# Mutating a minibinder against Mu-like prophage protein gp37

The surface covered by this binder consists of several β-strands and their neighbouring loops on Mu-like prophage protein gp37 from Alloalcanivorax xenomutans. The binder is a helical protein of 63 residues. All structures and binding outcomes described here come from computation, not measurement.

Target sequence: MSLISIQQAIVDGFKAALPALQTCERHGGRFDAGELNRISRRVPALFVASLNIGDVRSGHDGLSCDVTYGAFLITKDQPGQSRDLVSLALLDAALKTVADNRWGLDAAETLPANISASNLYGANIDRQAVAMWGITWRQRMNAGSGVDDSELADFLTFHADYDVAPGVDDNPIATDHVALPQE

Starting binder sequence: GDIIDFGYMLKIMDAANNKDGSVEEAKALLKRIEKDKEIAKDVKENLIKKIKEVIEKKEKEEQ

Computed backbone of the complex, before any changes:
């Protein structure tokens, strides 16, 4: 099972547990203002990111990885409810979804550990009238031993589109050639 | 720049919560944030402040 398929299973777990979400997708967490504005029209939203792949161990079962996951929850004020109350209720449900969850995967070698949540800040959040919470945890995952070409092609297409958005970094072309799952 | 990167904040949160994380890893994250020319100035300034707080705490713990 690939790291992409594992991350998608986490997304699917949040979708199932939080049916009020309008958007639940994989996302690296880097937005321009236009992208964030478009997302703010499809809230509540939850995005899952793989933040770091560490302690990679090779064995006969495949690659065992200590993955650092992030989820970020974006909410907007609702008529008759404050933004903080709605976001905290959804955060509580999201934290409970992470707790003790193997996502239905044999690939999940451990339960989620080092679970933490924090209110994310920024002047840009205020401009969009949204509240944002971050959740982080660590979980050891077995990424298998084989390469699935169809999953890799889908992953490269997603990252290439994302990486070439307006406001590209100092190495946009280098990002394309390094955007394989190992980045 | 006008980019918002919540990935940096999530990485800072993880670094702060990970007792086994090295100060060198936190310093590498600081340098990455400082080098990033795409993120908005006010976002960058707040990220730098928060990761420096994490670095200071880790340096005290390694004494």
């Amino acid at each position: 099972m690939s790291l992409i398929s594992i991350q998608q299973a986490i997304v699917d777990g949040f979708k199932a547990a939080l049916p009020a979400l309008q958007t639940c997708e994989r996302h690296g967490g880097r937005f321009d203002a236009g992208e964030l504005n478009r997302i703010s029209r499809r809230v509540p939203a939850l995005f899952v990111a793989s933040l770091n792949i560490g302690d990679v161990r090779s064995g006969h079962d495949g690659l065992s990885c200590d993955v650092t996951y992030g989820a970020f929850l974006i909410t907007k004020d609702q008529p008759g409810q404050s933004r903080d109350l709605v976001s905290l209720a959804l955060l509580d449900a999201a934290l409970k979804t992470v707790a003790d969850n193997r996502w239905g995967l044999d690939a999940a070698e451990t339960l989620p550990a080092n679970i933490s949540a924090s209110n994310l800040y920024g002047a840009n959040i205020d401009r969009q009238a949204v509240a944002m919470w971050g959740i982080t945890w660590r979980q050891r995952m077995n990424a298998g031993s084989g390469v699935d070409d169809s999953e890799l092609a889908d992953f490269l297409t997603f990252h290439a589109d994302y990486d070439v958005a307006p406001g590209v970094d100092d190495n946009p072309i280098a990002t394309d050639h390094v955007a394989l799952p190992q980045e | 720049g006008d980019i918002i990167d919540f990935g940096y904040m999530l990485k800072i949160m993880d670094a702060a919560n990970n007792k086994d994380g090295s100060v060198e890893e936190a310093k590498a994250l600081l340098k990455r944030i400082e080098k990033d020319k795409e993120i908005a100035k006010d976002v960058k300034e707040n990220l730098i402040k928060k990761i420096k707080e994490v670095i200071e705490k880790k340096e005290k713990e390694e004494q």

The binder's N-terminal loop runs beside target residues G29 to D32, and its first helix lies across the strands. Each variant is made from, and compared with, the template, meaning the best design so far. Mutations always refer to the binder.

## V43F

Binder V43, in the third helix, only grazes target N124. With phenylalanine in its place, the design is a better predicted binder and becomes the template. F43 makes no consistent contact with the target, so the contacts do not explain the gain.

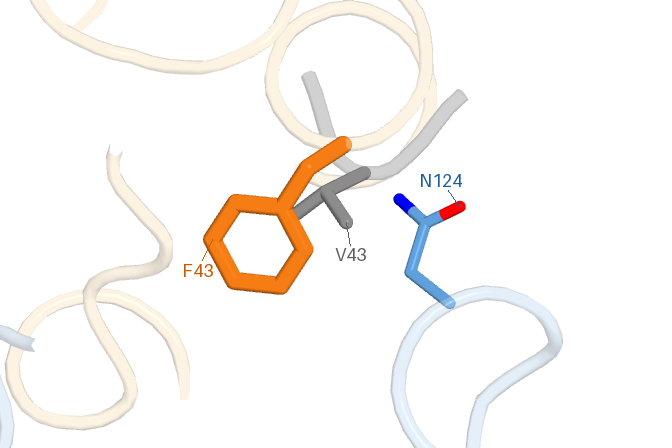
V43F beside target N124, with the old side chain in gray, the new one in orange and target residues in blue. Only one of the repeated predictions is pictured each time, with dashes for its possible hydrogen bonds; the text counts only contacts that most of the models share.

## D5N/D42S/F43L

Binder D5, in the N-terminal loop, rests against target R30 and forms a salt bridge with it. D42 and F43, in the third helix, have no stable target contacts. This variant ranks far lower and is discarded.

N5 still touches R30 and also meets target Y162, but its neutral amide cannot form a salt bridge. S42 stays clear of the target, and L43 brushes target N124. The lost charge pair is a plausible cause, although the three mutations cannot be separated here.

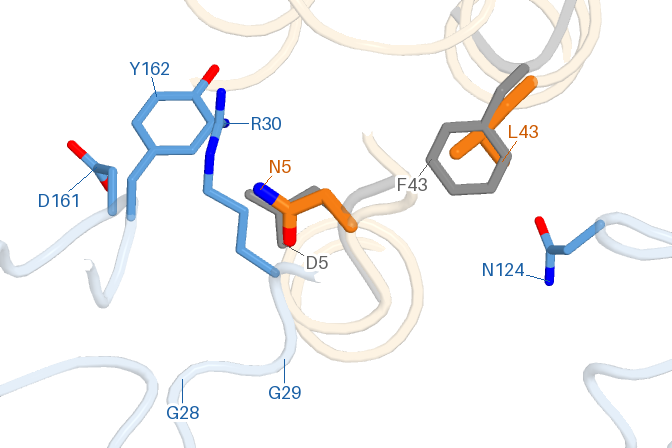
D5N and F43L, with target residues including R30, N124 and Y162.

## I4F

In the N-terminal loop, binder I4 forms a backbone-to-backbone hydrogen bond with target F31 and leans on target L36. The mutation is predicted to be neutral, and I4 stays. F4 keeps both interactions, probably because the hydrogen bond needs no particular side chain and either hydrophobic group can cover the leucine.

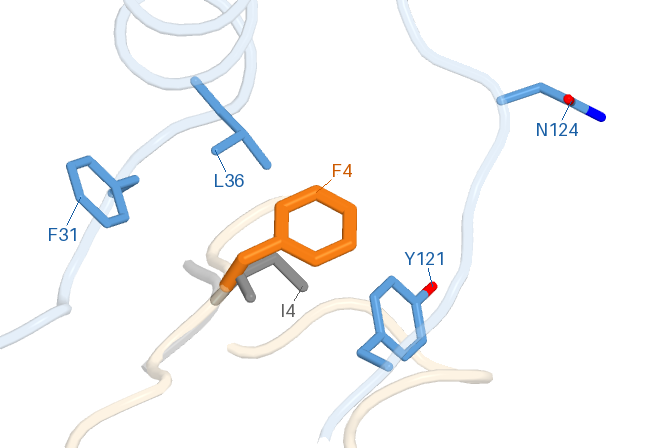
I4F with target F31, L36, Y121 and N124.

## M13A

Binder M13 extends from the first helix over target S116 to S118 and G134 to T136. The alanine variant is a poorer predicted binder and is not kept. A13 makes only glancing contact with target S118, and the binder shifts position. The small residues on these strands likely need a long side chain to reach and cover them.

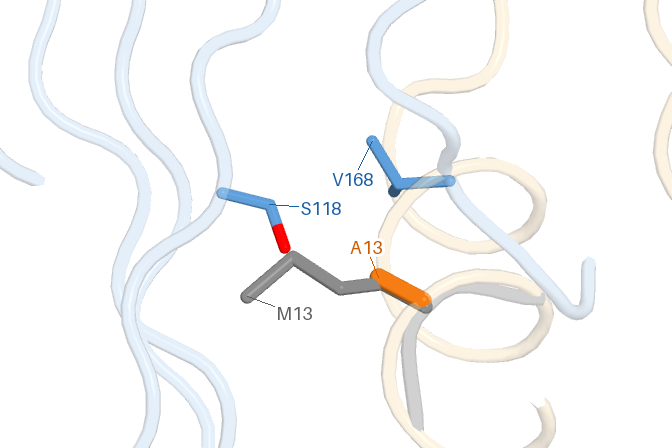
M13A with target S118 and V168, the old binder superimposed on the new pose.

## N46H

Binder N46, in the third helix, has no persistent target contact in the template. Histidine leaves the ranking about the same and is not adopted. Its ring does reach target Y121, which shows that an added contact need not improve predicted binding.

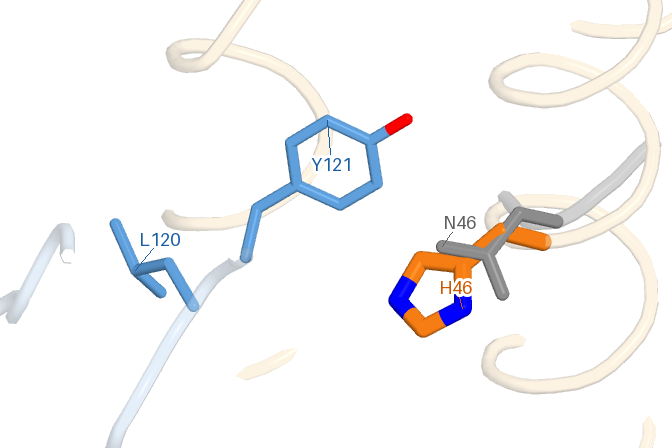
N46H with target L120 and Y121.

## D2E

Near the binder's N-terminus, D2 lightly touches target F31. Lengthening it to glutamate is predicted to be neutral, so the template stands. E2 forms a salt bridge with target R127, while binder D42 comes close to the like-charged target D126. The attraction and repulsion may offset each other, or an exposed salt bridge may simply be worth little.

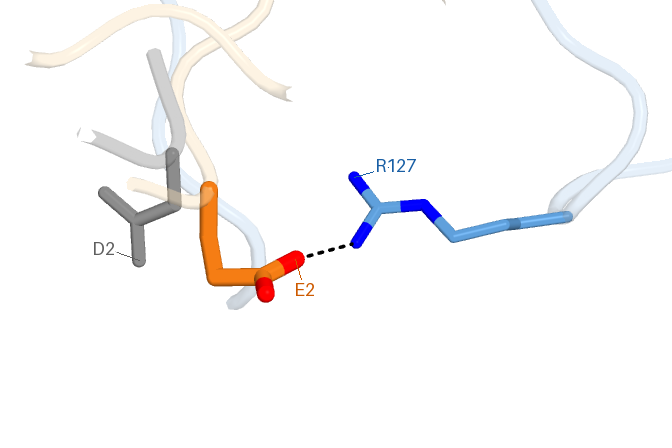
D2E with target R127.

## I3V/I4F/Y8F

Binder I3 lies along target R30, F31 and D32, and I4 contacts target F31 and L36. Y8, in the first helix, just reaches target R30. The variant ranks about level with the template and is set aside.

The shorter V3 retains only R30. F4 keeps its predecessor's contacts and adds target Y121, while F8 still grazes R30. Binder D2 gains a backbone hydrogen bond with target A33. The loop appears to accommodate these hydrophobic exchanges, although gains could be masking losses.

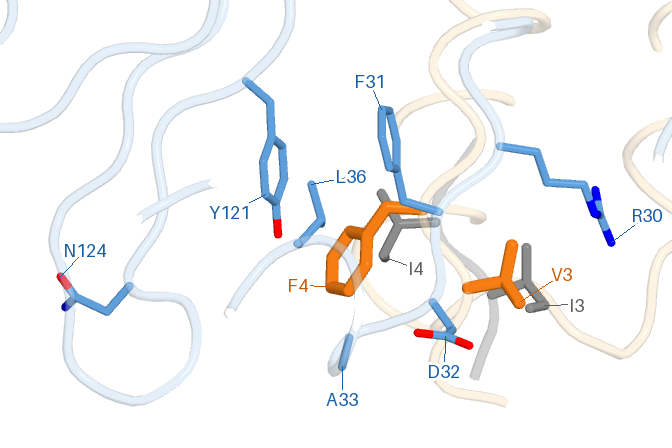
I3V and I4F, with target residues including R30, F31, D32, L36 and Y121.

## M13L/N17H/N46H

Binder M13 covers the strands around target S118 and T136. A helical turn further on, N17 hydrogen-bonds to the backbone of target N114 and touches target S116, while N46 has no lasting partner. Predicted binding is essentially unchanged, and none of the mutations is carried forward.

L13 holds target S116 to S118 and T136 but loses G134 and I135. H17 keeps the S116 contact without the hydrogen bond. H46 meets target Y121 and hydrogen-bonds to the backbone of target L120. Leucine seems long and hydrophobic enough to stand in for methionine, at least in this combination.

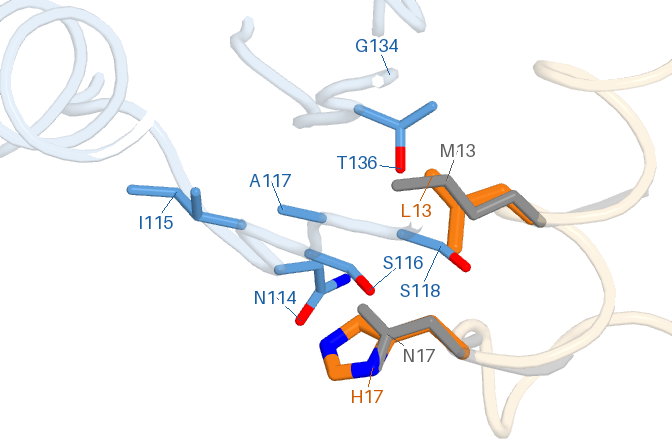
M13L and N17H, with target residues including N114, S116, S118 and T136.

## D5L

The carboxylate of binder D5 pairs with target R30. Leucine here is predicted to be strongly deleterious and is rejected. The variant cannot be placed reliably on the target, so no new contacts can be assigned. Leucine resembles aspartate in shape but has no charge, which suggests that the arginine needs an acidic partner.

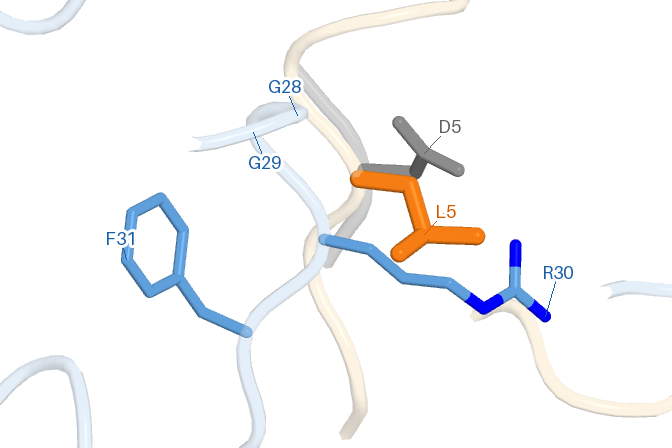
D5L with target G28 to F31, the variant superimposed on the template's pose.

## R32H

Binder R32 sits in the second helix and makes no regular contact with the target. The histidine variant ranks much the same, and the template is retained. H32 also finds no partner, as expected for a position outside the interface.

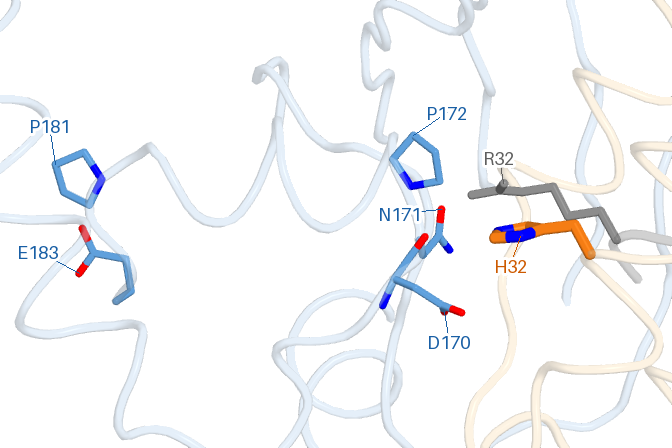
R32H with target D170, N171, P172, P181 and E183.

## D36Q

From the loop after the second helix, binder D36 forms another salt bridge with target R30. The glutamine variant ranks lower and is dropped.

Q36 has no stable target contact, and the binder moves. Binder F6 trades target F31 and M132 for L51 and L120, binder L10 loses target G70, and binder D2 gains a hydrogen bond to the backbone of target A33. The salt bridge may therefore help to position the first helix as well as attract the target.

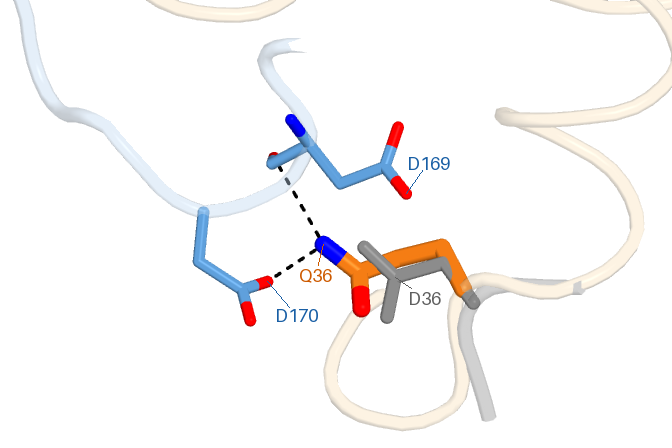
D36Q with target D169 and D170, the old binder superimposed on the new pose.

## I3W/G7S/D42F

Binder I3 contacts target R30 to D32. G7, in the first helix, skims target G28, G29 and L51, and D42 has no steady partner. Together the mutations give a poorer predicted binder, which is not kept.

W3 and S7 meet the same residues as their predecessors, and F42 remains off the interface. Added bulk near the target or an exposed hydrophobic ring could be responsible, but the contacts reveal no cause.

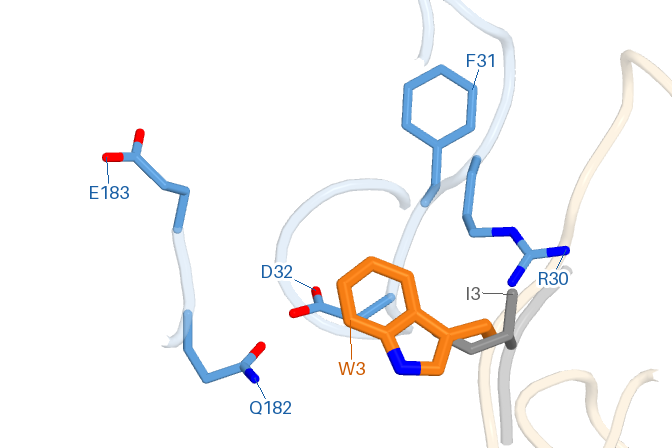
I3W with target R30, F31, D32, Q182 and E183.

## E38I

Binder E38 shares a loop with D36 and likewise forms a salt bridge with target R30. With isoleucine, the design ranks far below the template and is discarded. I38 makes only marginal contact with R30. Binder D5 and D36 evidently cannot make up for it, suggesting that the acidic groups work as a cluster around the arginine.

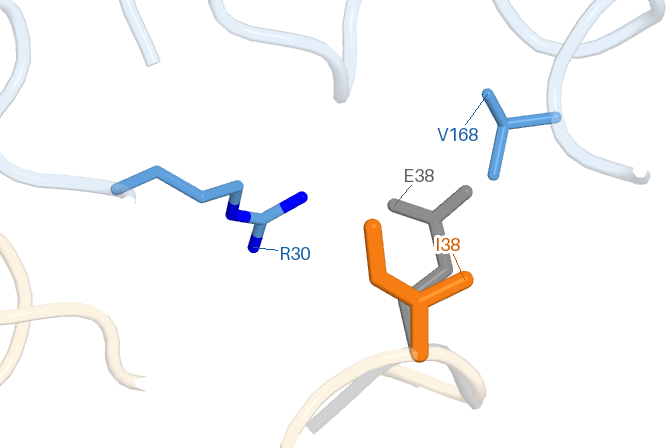
E38I with target R30 and V168, the old binder superimposed on the new pose.

## D5Y

Here tyrosine replaces binder D5, the N-terminal loop's salt-bridge partner for target R30. The result is a much poorer predicted binder, so D5 stays. As with leucine, no reliable binding position emerges. An aromatic ring can in principle stack against arginine, but here it appears to be no substitute for negative charge.

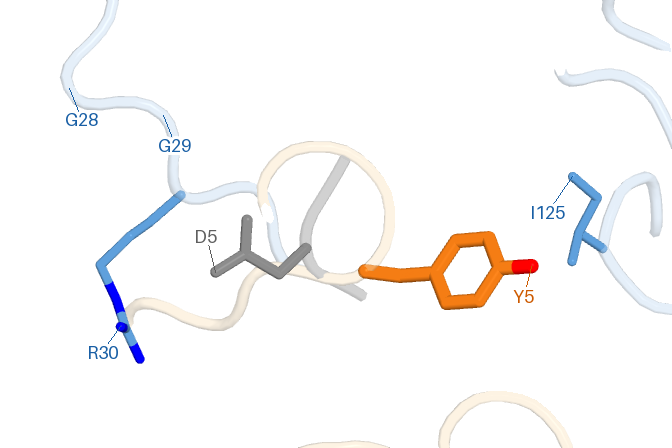
D5Y with target G28, G29, R30 and I125.

## M13T

Binder M13 spans the target strands carrying S116 to S118 and G134 to T136. Threonine is predicted to be highly deleterious and is not adopted.

T13 hydrogen-bonds to target S118 but gives up methionine's broad coverage. New contacts from binder I4 to target Y121 and from binder F6 to target L120 do not compensate. Like alanine, threonine is probably too short. It is also polar and β-branched, and its poor fit to a helix may add to the cost.

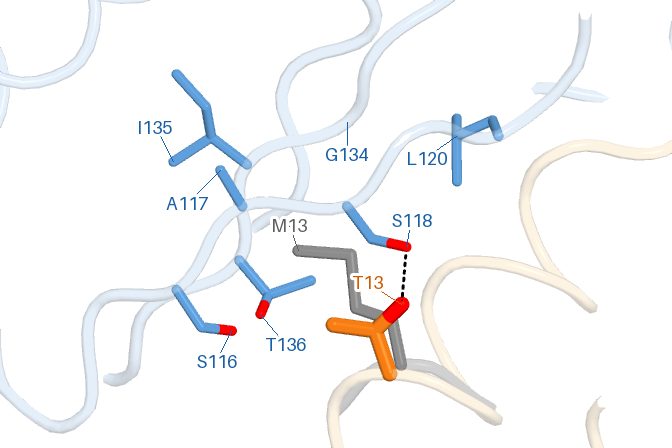
M13T with target S116 to S118, L120 and G134 to T136.

## D5E/F6M/F43E

Binder D5 pairs with target R30, and F43 has no consistent target contact. F6, at the start of the first helix, nestles among target G29, F31, F72 and M132 and forms a backbone hydrogen bond with G29. This variant ranks lower, leaving the template in place.

E5 preserves the salt bridge. M6 keeps the hydrogen bond but exchanges target F72 for I125, and E43 grazes target G122 to N124. Binder I4 gains contact with target N124, and binder K11 and D14 gain hydrogen bonds to target L51 and N114, respectively. Binder L10 loses target G70, and M13 loses target I135. Looser hydrophobic packing or the removal of F43 could explain the decline, but no mutation is isolated.

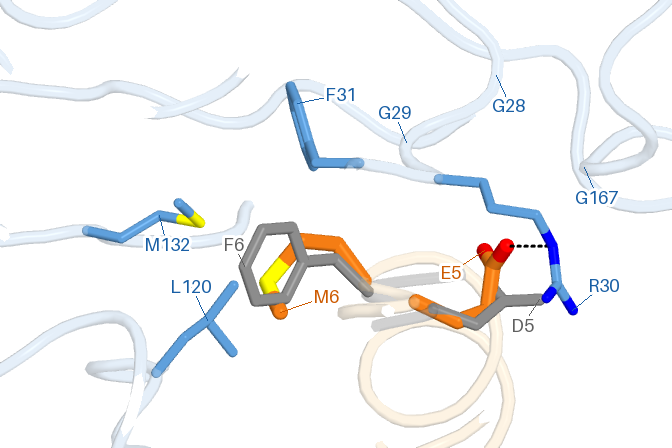
D5E and F6M, with target residues including G29, R30, F31, L120 and M132.

## F6G/L10Q/D36S

Binder F6 occupies the patch around target F31 and F72, and D36 pairs with target R30. L10, in the middle of the first helix, contacts target L51, G70, F72, L120, G134 and T136. The combination is predicted to be deleterious and is rejected.

The binder shifts, and G6 retains only its backbone hydrogen bond with target G29. Q10 lies against target L51, N52 and T68, while S36 has no steady partner. Binder M13 loses target A117, S118 and G134, although binder I4 and M9 pick up new contacts. Lost hydrophobic burial and the missing salt bridge are both plausible contributors.

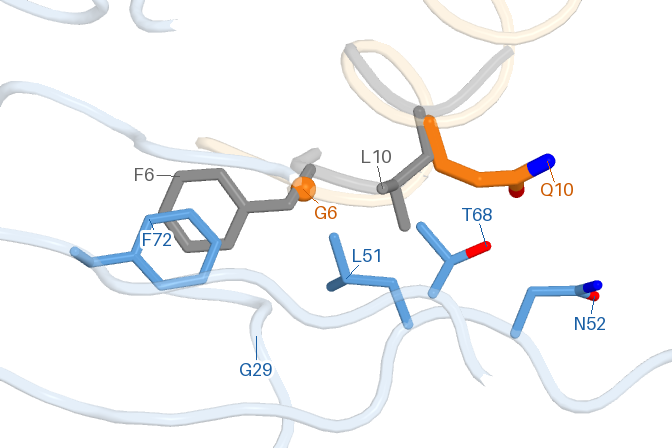
F6G and L10Q with target G29, L51, N52, T68 and F72, the old binder superimposed on the new pose.

## K11Q/M13L/N18H

In the first helix, binder K11 rests on target L51 and M13 covers the strands around target S118 and T136. N18, in the following loop, only brushes target R138. The variant is a better predicted binder and becomes the template.

Q11 keeps the L51 contact, and L13 covers target S116 to S118 and T136. H18 fits against target N114 and R138 and hydrogen-bonds to the arginine. Elsewhere, binder F6 gains target L120, L10 gains target I135, and D14 gains a backbone hydrogen bond with target N114, while I3 loses target D32. The histidine may secure this end of the helix, and removing the lysine may ease repulsion from R138. None of the three mutations is tested alone, so the credit belongs to the set.

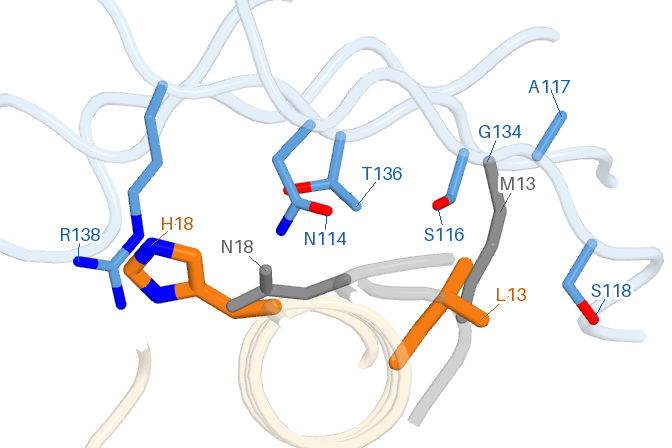
M13L and N18H, with target residues including N114, S116, S118, T136 and R138.

## The resulting design

The best design carries K11Q/M13L/N18H/V43F. It ranks far higher than the starting binder, and its interface is predicted with confidence.

Final binder sequence: GDIIDFGYMLQILDAANHKDGSVEEAKALLKRIEKDKEIAKDFKENLIKKIKEVIEKKEKEEQ

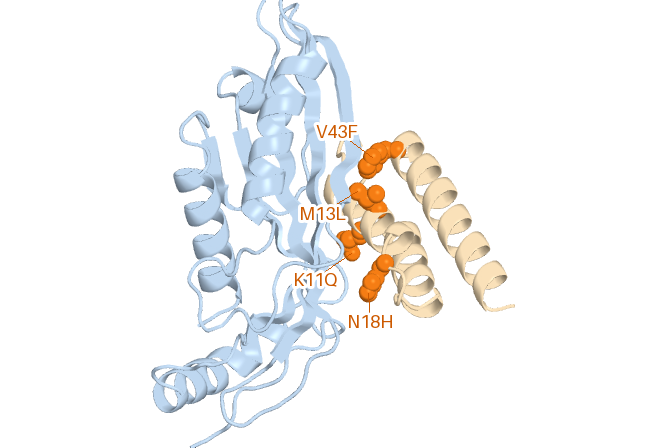
The final complex, with the target in pale blue, the binder in pale orange and side chains that differ from the start as orange spheres.

## What gp37 wants from a binder

The predictions favor an acidic cluster around target R30, supplied by binder D5, D36 and E38. Every variant that neutralizes one of them ranks lower, with especially large losses for the single mutations at positions 5 and 38. Nearby, the backbones of binder residues 4 and 6 hydrogen-bond to target F31 and G29, and position 4 accepts either isoleucine or phenylalanine.

Across the strands, the predictions favor a hydrophobic helix face built from binder F6, L10 and methionine or leucine at position 13. Short side chains at 13 are best avoided, even one that offers a hydrogen bond. The case for F6 and L10 is less direct, resting on their modelled contacts and on variants with several mutations.

At the far end of that helix, the best predicted design engages target N114 through binder D14 and H18, and target R138 through those two residues and binder E25. It also favors phenylalanine over valine at binder position 43, for reasons the contacts leave open. Extra peripheral contacts from binder positions 2 and 46 bring no predicted gain, so the priority is to preserve the acidic cluster and the hydrophobic face.